Q: The target is chloramphenicol 3-O phosphotransferase from Pseudogracilibacillus auburnensis.

Target sequence: MNLGVDHFMKMTPENYQPGIGLRPGGERPGLEPIIMQVYKAMYESIAAHSRQGINVVVDVEHHDSYSAPRRILLTCARILRKYPVVFVGVHCPIGEIMKRRKDTWGTGYAKNGAIPESVKRWQHYVHILGIYDLEVVTSIMSSDECAHLIHQKLRDLPSQTAFQLIRDME

Starting minibinder: GIIQIILPENPDQSKKVMKEIEKAAKKLIKKLEKNKKKRIVDMSMRYDPKTKILTITIITDDDDN

Predicted starting complex, target first:
């Protein structure tokens, strides 16, 4: 049986799927609690796997630019309080992002020819806190180089991790 | 983009395990560089019993209307 795709998001009808809240004024403020529930469920699942000795690798982003403060990153960091986390900021300059969108989709710009607002807001709000164990820049580093730095960080975990700092900011 | 590595409470620090985690992280970095769309439309969870690594990937779509 191929379980390469999570059924949780697939079971949500498209007309009930929340946006990620990065448009001006939020996409669907009434659906933001669903986003919080999904993030919590996902991180509880990660914790359950970590409790069984499974290593977990994730490309999940967080922001707190919803219609009200949600503190989602703090909540997620608290769920994982028992487990070491290497939190990696993966940066890419906006010019390179637009080039890669063009290479992937043929254009990548908004209908009016501008950089899409969603791209600009993701770039800003995901990284605004700026607390990481490691930061990499993919416009000047290969995927091999980035992965090697992650390997080195895993072998030399700091005494105070990014998630510990985030939890302590309360 | 963001990559996270979550380890168990007593992590296995062997070169083999660390190398497999490195390979999984590389795959996700490559996906992040190809997928610049920001509307979440799916999530993939894939467990590899050989490496004992769970990989979680958010799949996004372009929601620029």
């Amino acid at each position: 049986m191929n379980l390469g795709v999570d059924h949780f998001m697939k079971m949500t009808p498209e007309n009930y799927q929340p946006g990620i809240g990065l448009r001006p004024g939020g996409e669907r403020p009434g659906l933001e609690p669903i986003i919080m529930q999904v993030y919590k469920a996902m991180y509880e699942s990660i914790a359950a796997h970590s409790r069984q000795g499974i290593n977990v690798v994730v490309d999940v982003e967080h922001h707190d630019s919803y219609s009200a403060p949600r503190r989602i990153l703090l909540t997620c960091a608290r769920i994982l309080r028992k487990y070491p986390v290497v939190f990696v900021g993966v940066h890419c300059p906006i010019g390179e992002i637009m080039k890669r969108r063009k290479d992937t989709w043929g254009t990548g710009y908004a209908k009016n020819g501008a950089i899409p607002e969603s791209v600009k807001r993701w770039q800003h709000y995901v990284h605004i806190l700026g607390i990481y164990d490691l930061e990499v820049v993919t416009s000047i580093m290969s995927s091999d180089e980035c992965a090697h730095l992650i390997h080195q960080k895993l072998r030399d975990l700091p005494s105070q991790t990014a998630f510990q700092l985030i939890r302590d900011m309360e | 983009g963001i990559i996270q590595i979550i380890l168990p409470e007593n992590p296995d620090q062997s070169k083999k395990v660390m190398k497999e985690i490195e390979k999984a992280a590389k795959k996700l970095i490559k996906k992040l560089e190809k997928n610049k769309k920001k509307r979440i439309v799916d999530m993939s969870m894939r467990y590899d019993p050989k490496t004992k690594i769970l990989t979680i990937t958010i799949i996004t779509d372009d929601d620029d209307n």

A: All structures and binding outcomes here are computed, and none has been checked by experiment.

Q: Is the I53V variant predicted to out-bind the starting design?

A: Yes, it is. In the binder's third strand, I53 only grazes target I54, N55 and V57, whereas valine rests against N55. Binder T51 and K52 also gain backbone hydrogen bonds to that asparagine, so the shorter side chain may let the strand settle more snugly. This variant becomes the running best.

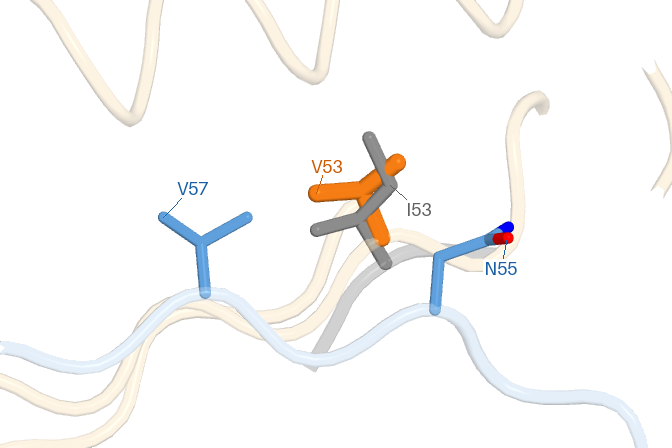
I53V beside target N55 and V57, with the old side chain gray, the new one orange and target residues blue. In every panel, a dashed line is a polar contact in that particular model; the discussion ignores those that don't recur across predictions.

Q: What consequence does I3G/N35L/I56Y have for binding?

A: Predicted binding becomes far weaker, and the binder cannot be placed reliably. In the running best, first-strand I3 pairs with target V88 and touches V90, third-strand I56 sits against target I46, V56 and V58, and loop residue N35 skims target W105. Glycine could loosen one strand and tyrosine crowd the other, but their effects cannot be separated.

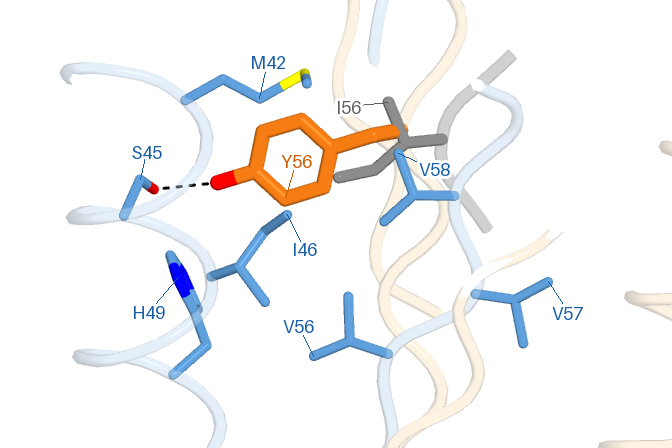
I56Y among target M42, I46, H49, V56 and V58.

Q: If I2E/E33M/Y47F went into the binder, would the complex be more or less stable?

A: More stable, by prediction. In the first strand, E2 keeps most of isoleucine's packing, against target E61, F87, V126 and Y132, and adds hydrogen bonds to H62 and Y132. That suits a site mixing greasy and polar groups. On the helix, M33 retains contact with target R100 and T138, adding S143 and a backbone hydrogen bond to R100. Second-strand F47 touches target I54 as tyrosine did. The credit cannot be divided, and all three carry forward.

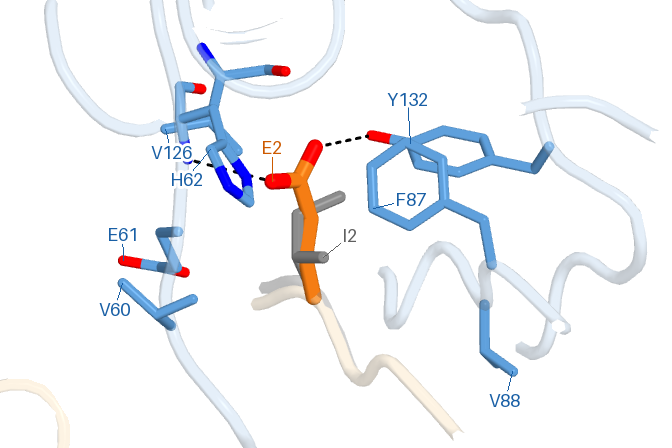
I2E with target E61, H62, F87, V126 and Y132.

Q: How does K31R change predicted affinity?

A: It probably lowers it. K31, on the binder's helix, forms a salt bridge with target D59, while arginine finds no lasting partner. The charge is preserved, so lysine's reach or shape seems to matter.

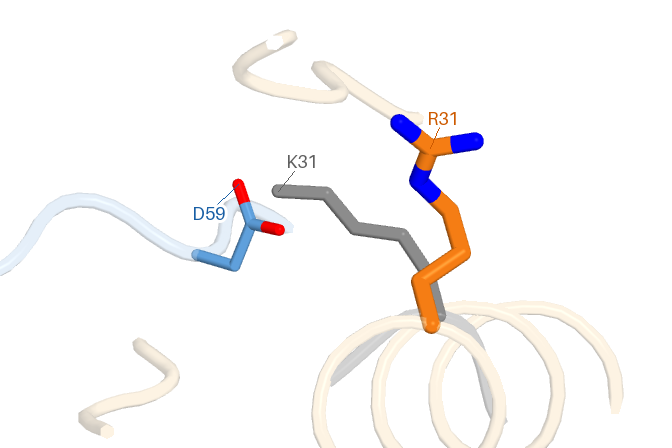
K31R near target D59.

Q: Is modelled binding better after Q4V/M18L/D42G, or not?

A: No, it's worse. First-strand V4 still pairs with target V58 but cannot make glutamine's hydrogen bond to the target V60 backbone, and binder I5 loses packing against target V86 and I150. Helix residue L18 keeps methionine's contacts with target H151, L154 and R155. Second-strand position 42 contributes little either way. Q4V is a suspect, though not isolated here.

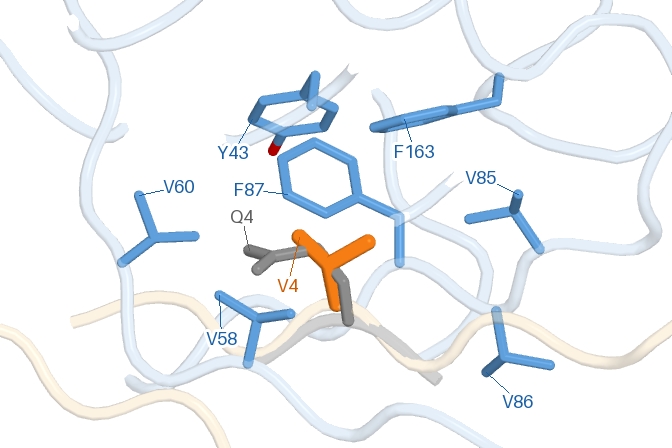
Q4V with target V58, V60, F87 and F163.

Q: Can the E2G/E22D/K26F variant out-bind the running best?

A: No, it is predicted to fall far short. G2 gains a backbone bond to target V60 but gives up all of glutamate's side-chain contacts. On the helix, D22 still bonds to target H151 but no longer reaches A147, and F26 cannot form lysine's salt bridge with target D144. Any of these losses could contribute.

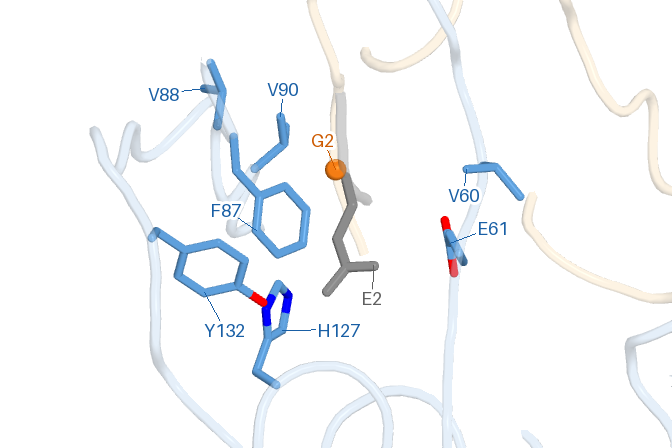
E2G near target V60, E61, F87 and Y132.

Q: What consequence does Q4V alone have for binding?

A: Binding is expected to become much weaker. Valine touches target V60, F87 and F163, but the hydrogen bond to the V60 backbone disappears again, and binder I3 and I5 lose packing. Glutamine's amide probably helps seat this strand. The contacts don't explain why the drop exceeds that of Q4V/M18L/D42G.

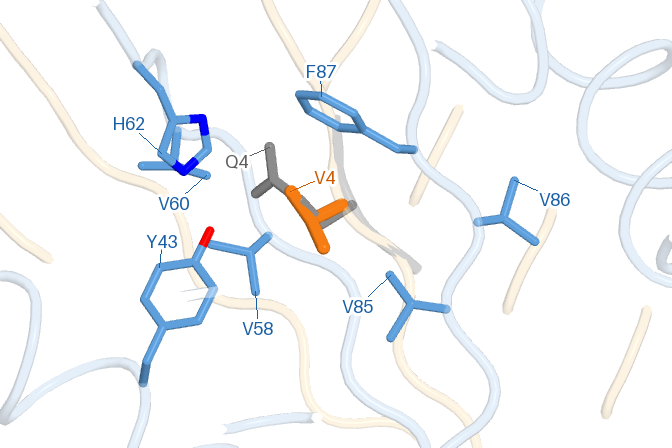
Q4V with target Y43, V58, V60 and F87.

Q: With D63I, would the complex be more or less stable?

A: Less stable, in the prediction. D63, in the binder's tail, brushes target R23 and S118, and isoleucine makes no consistent contact. An acid plausibly suits the nearby arginine better, although such a faint contact is thin evidence.

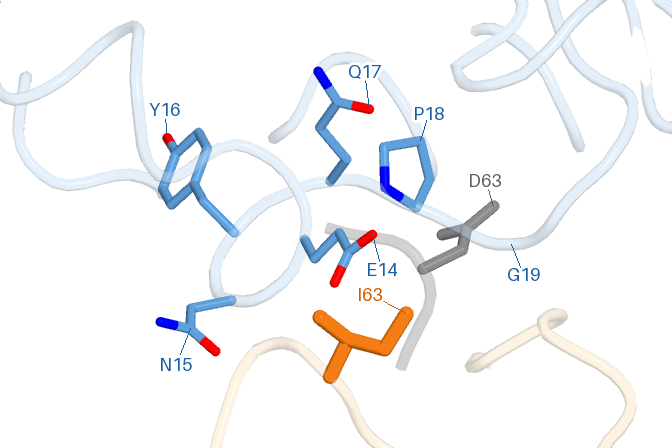
D63I near target E14 through G19, with the old binder overlaid on the new pose.

Q: How does E2M/M33E/K52G change affinity?

A: The predicted affinity falls steeply. M2 fills much the same site as glutamate, without the hydrogen bonds to target H62 and Y132. Restoring E33 drops the contact with target S143 and the backbone bond to R100. Third-strand G52 loses lysine's backbone bonds to target N55, perhaps because glycine is so flexible. All three regions suffer together.

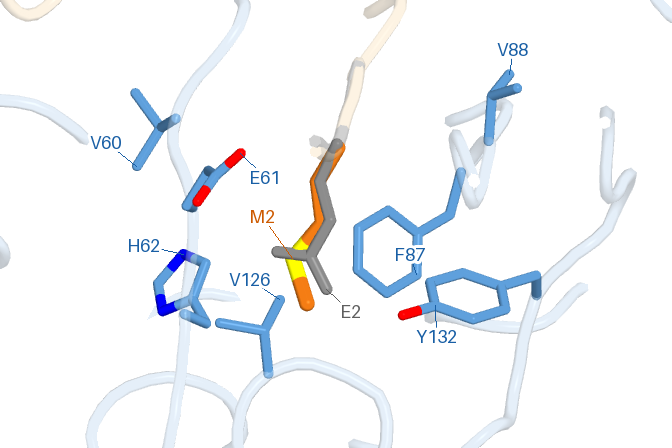
E2M among target E61, H62, F87, V126 and Y132.

Q: Is binding better after Q4V/I6V/I58A, or not?

A: No, it's predicted to be worse. V4 again lacks the bond to the target V60 backbone. In the same strand, V6 stays against target I46, L80 and V85 but loses side-chain contact with V56. Third-strand A58 keeps its backbone bond to target D59 while losing packing on D59 and V60. Since Q4V is harmful alone, the cost of the other two is unclear.

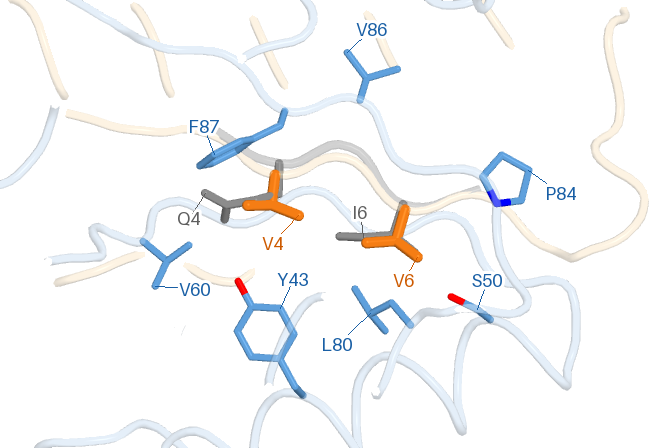
Q4V and I6V with target V60, L80, V86 and F87.

Q: Can the I3N/L7I/A24R variant out-bind the running best?

A: No, it falls well short in the prediction, and the pose moves. N3 pairs with target V90 instead of V88, and loop residue I7 with target V86 instead of P84, suggesting that the first strand slips out of register. On the helix, A24 sits against target V57, whereas arginine has no stable contact and may be too large there.

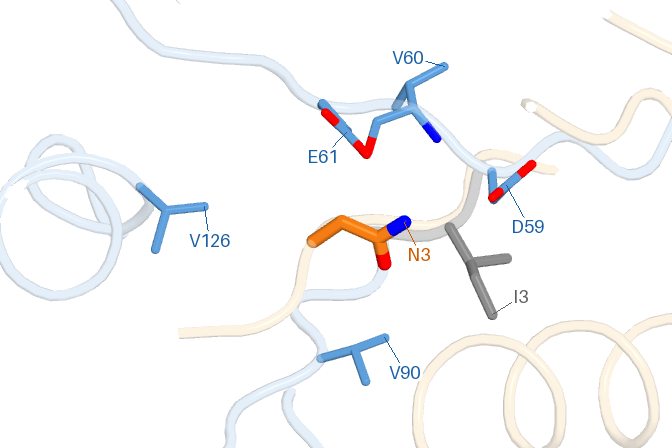
I3N near target V60, E61 and V90, with the old binder overlaid on the new pose.

Q: What consequence does E2Q/L7P/R39A have for binding?

A: Computed binding becomes far weaker. Q2 keeps glutamate's packing and bonds to target Y132 and the H62 backbone, though not to the H62 side chain. P7 has no backbone NH, and it loses both leucine's backbone bond to target P84 and its contact with L154. Second-strand position 39 hardly engages the target either way. Proline is a plausible cause, but it is not isolated.

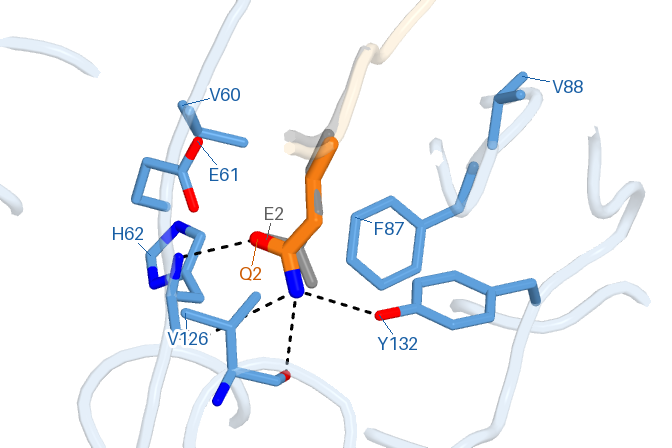
E2Q among target V60, H62, F87, V126 and Y132.

Q: If K38A/I40V/T57M went in, would the complex be more or less stable?

A: The prediction is more stable. Loop residue A38 exchanges lysine's salt bridge with target E61 and packing on W122 for a backbone hydrogen bond to W122. Second-strand V40 meets target L22, where isoleucine only skimmed G19. Third-strand M57, like threonine, scarcely touches target D59, but its neighbor I56 gains backbone pairing with D59. Smaller side chains at 38 and 40 may allow a closer fit. All three substitutions join the running best.

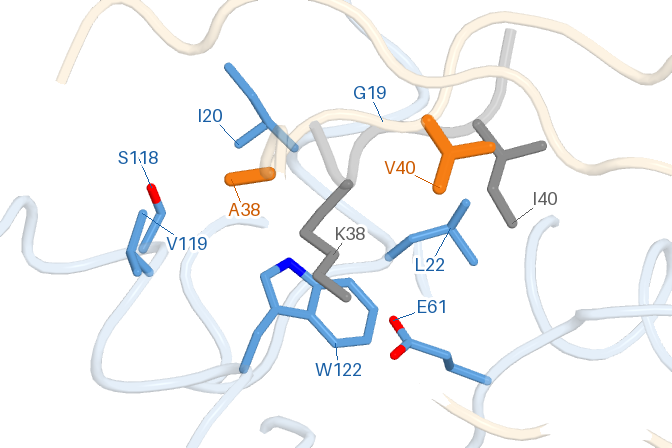
K38A and I40V with target G19, L22, E61 and W122.

Q: How does K30Y change affinity?

A: Predicted affinity is about unchanged. K30 on the helix rests against target S143, and tyrosine only brushes it, so this contact seems to count for little. The running best keeps lysine.

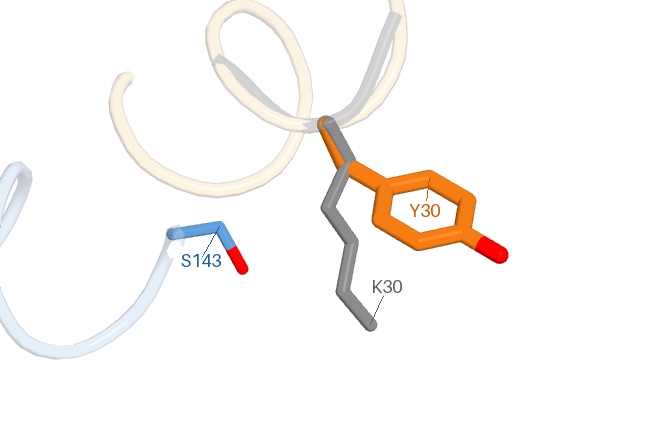
K30Y beside target S143.

Q: Is binding better after E2K/K37D/L54Q, or not?

A: No, the modelled binding is worse. K2 bonds to the target backbone but loses the side-chain hydrogen bonds to target H62 and Y132. In the loop, D37 touches target W122 where lysine lay against W105. Third-strand Q54 keeps its backbone pairing but loses leucine's contact with target H49. No single substitution can be blamed.

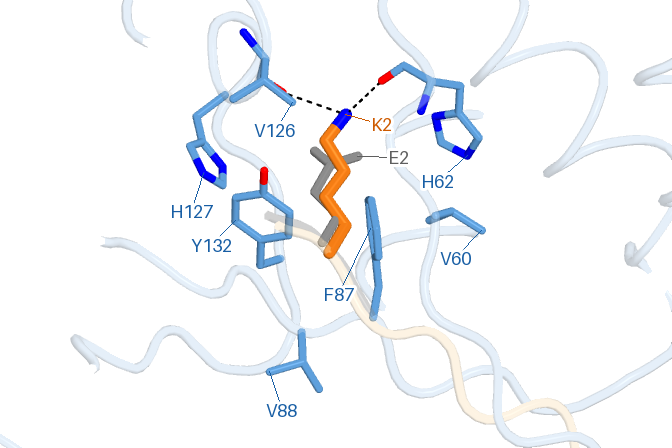
E2K among target V60, H62, F87, V126 and Y132.

Q: Can the E2V/P8S/K34R variant out-bind the running best?

A: No, it is expected to fall short. V2 cannot hydrogen-bond to target H62 or Y132, and it misses V126. Loop residue S8 replaces proline's packing on target N55 with a backbone bond, while binder T51 and K52 lose bonds to that residue. Helix residue R34 keeps lysine's backbone bond to target T104, so the other two look likelier causes.

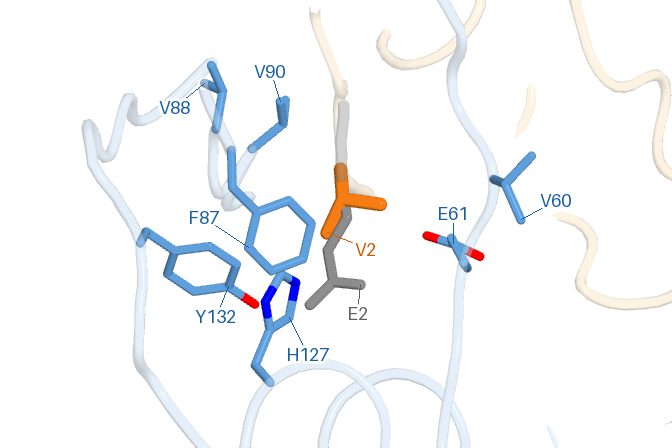
E2V near target E61, F87 and Y132.

Q: What consequence does K26Y/M33Y/T55Y have for binding?

A: Binding is predicted to become much weaker. Y26 loses the salt bridge with target D144. Y33 leaves methionine's site by target R100, T138, S142 and S143 for V90, C92 and I97. Third-strand Y55 leans on target V57, which threonine only grazed. Binder I3, I5 and M18 also lose packing, suggesting that the rings together disturb the fit.

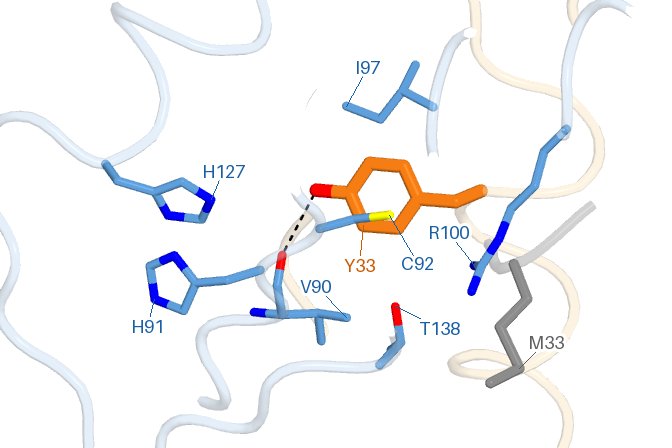
M33Y with target V90, C92, I97, R100 and T138.

Q: With V53K, would the complex be more or less stable?

A: Far less stable, by prediction. Valine's contact with target N55 vanishes, and lysine finds no replacement. Binder M33, K36 and A38 lose contacts too, so the disturbance appears to spread. Together with I53V, this suggests a preference for a compact, nonpolar, strand-favoring residue.

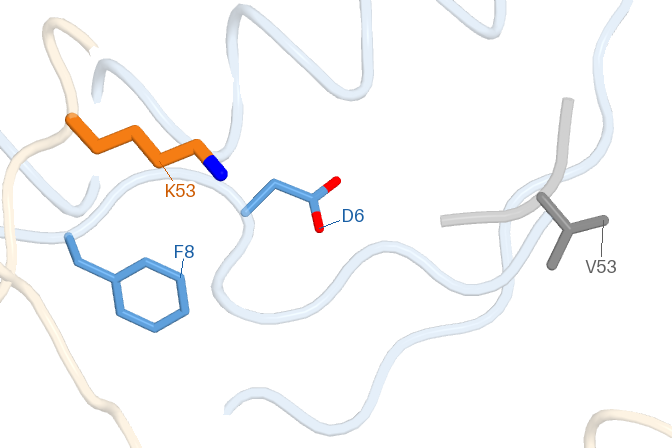
V53K near target D6 and F8, with the old binder overlaid on the new pose.

Q: Which design comes out best overall?

A: The one carrying I2E/E33M/K38A/I40V/Y47F/I53V/T57M. Its interface is predicted with confidence, and its computed binding is far better than the start's.

Final sequence: GEIQIILPENPDQSKKVMKEIEKAAKKLIKKLMKNKKARVVDMSMRFDPKTKVLTIMIITDDDDN

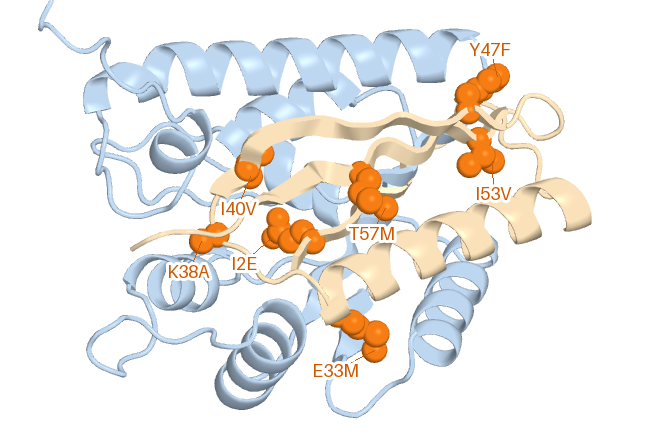
The final complex, with the target pale blue, the binder pale orange and side chains that differ from the start as orange spheres.

Q: What does this target want from a binder?

A: The predictions favor strands that pair with the target's backbone: the binder's first strand along target V56 to V60 and P84 to V90, and its third along N55 to D59. Nonpolar binder residues I3, I5, I6, L7, L54 and I56 supply the packing, and the helix lies against target S143 to R155.

Single substitutions give the firmest preferences in the binder: glutamine at 4 to reach the target V60 backbone, lysine at 31 for target D59, compact valine at 53 beside target N55, and aspartate at 63 near target R23. Position 30 tolerates tyrosine.

Combined substitutions suggest, less firmly, glutamate at 2 for target H62 and Y132, lysine at 26 for target D144, methionine at 33, and small side chains at 38 and 40. The predictions disfavor valine at 4 and lysine at 53. They also caution against glycine in the pairing strands, proline at 7, and aromatic rings at 26, 33 or 56, although each of these appears only alongside other changes.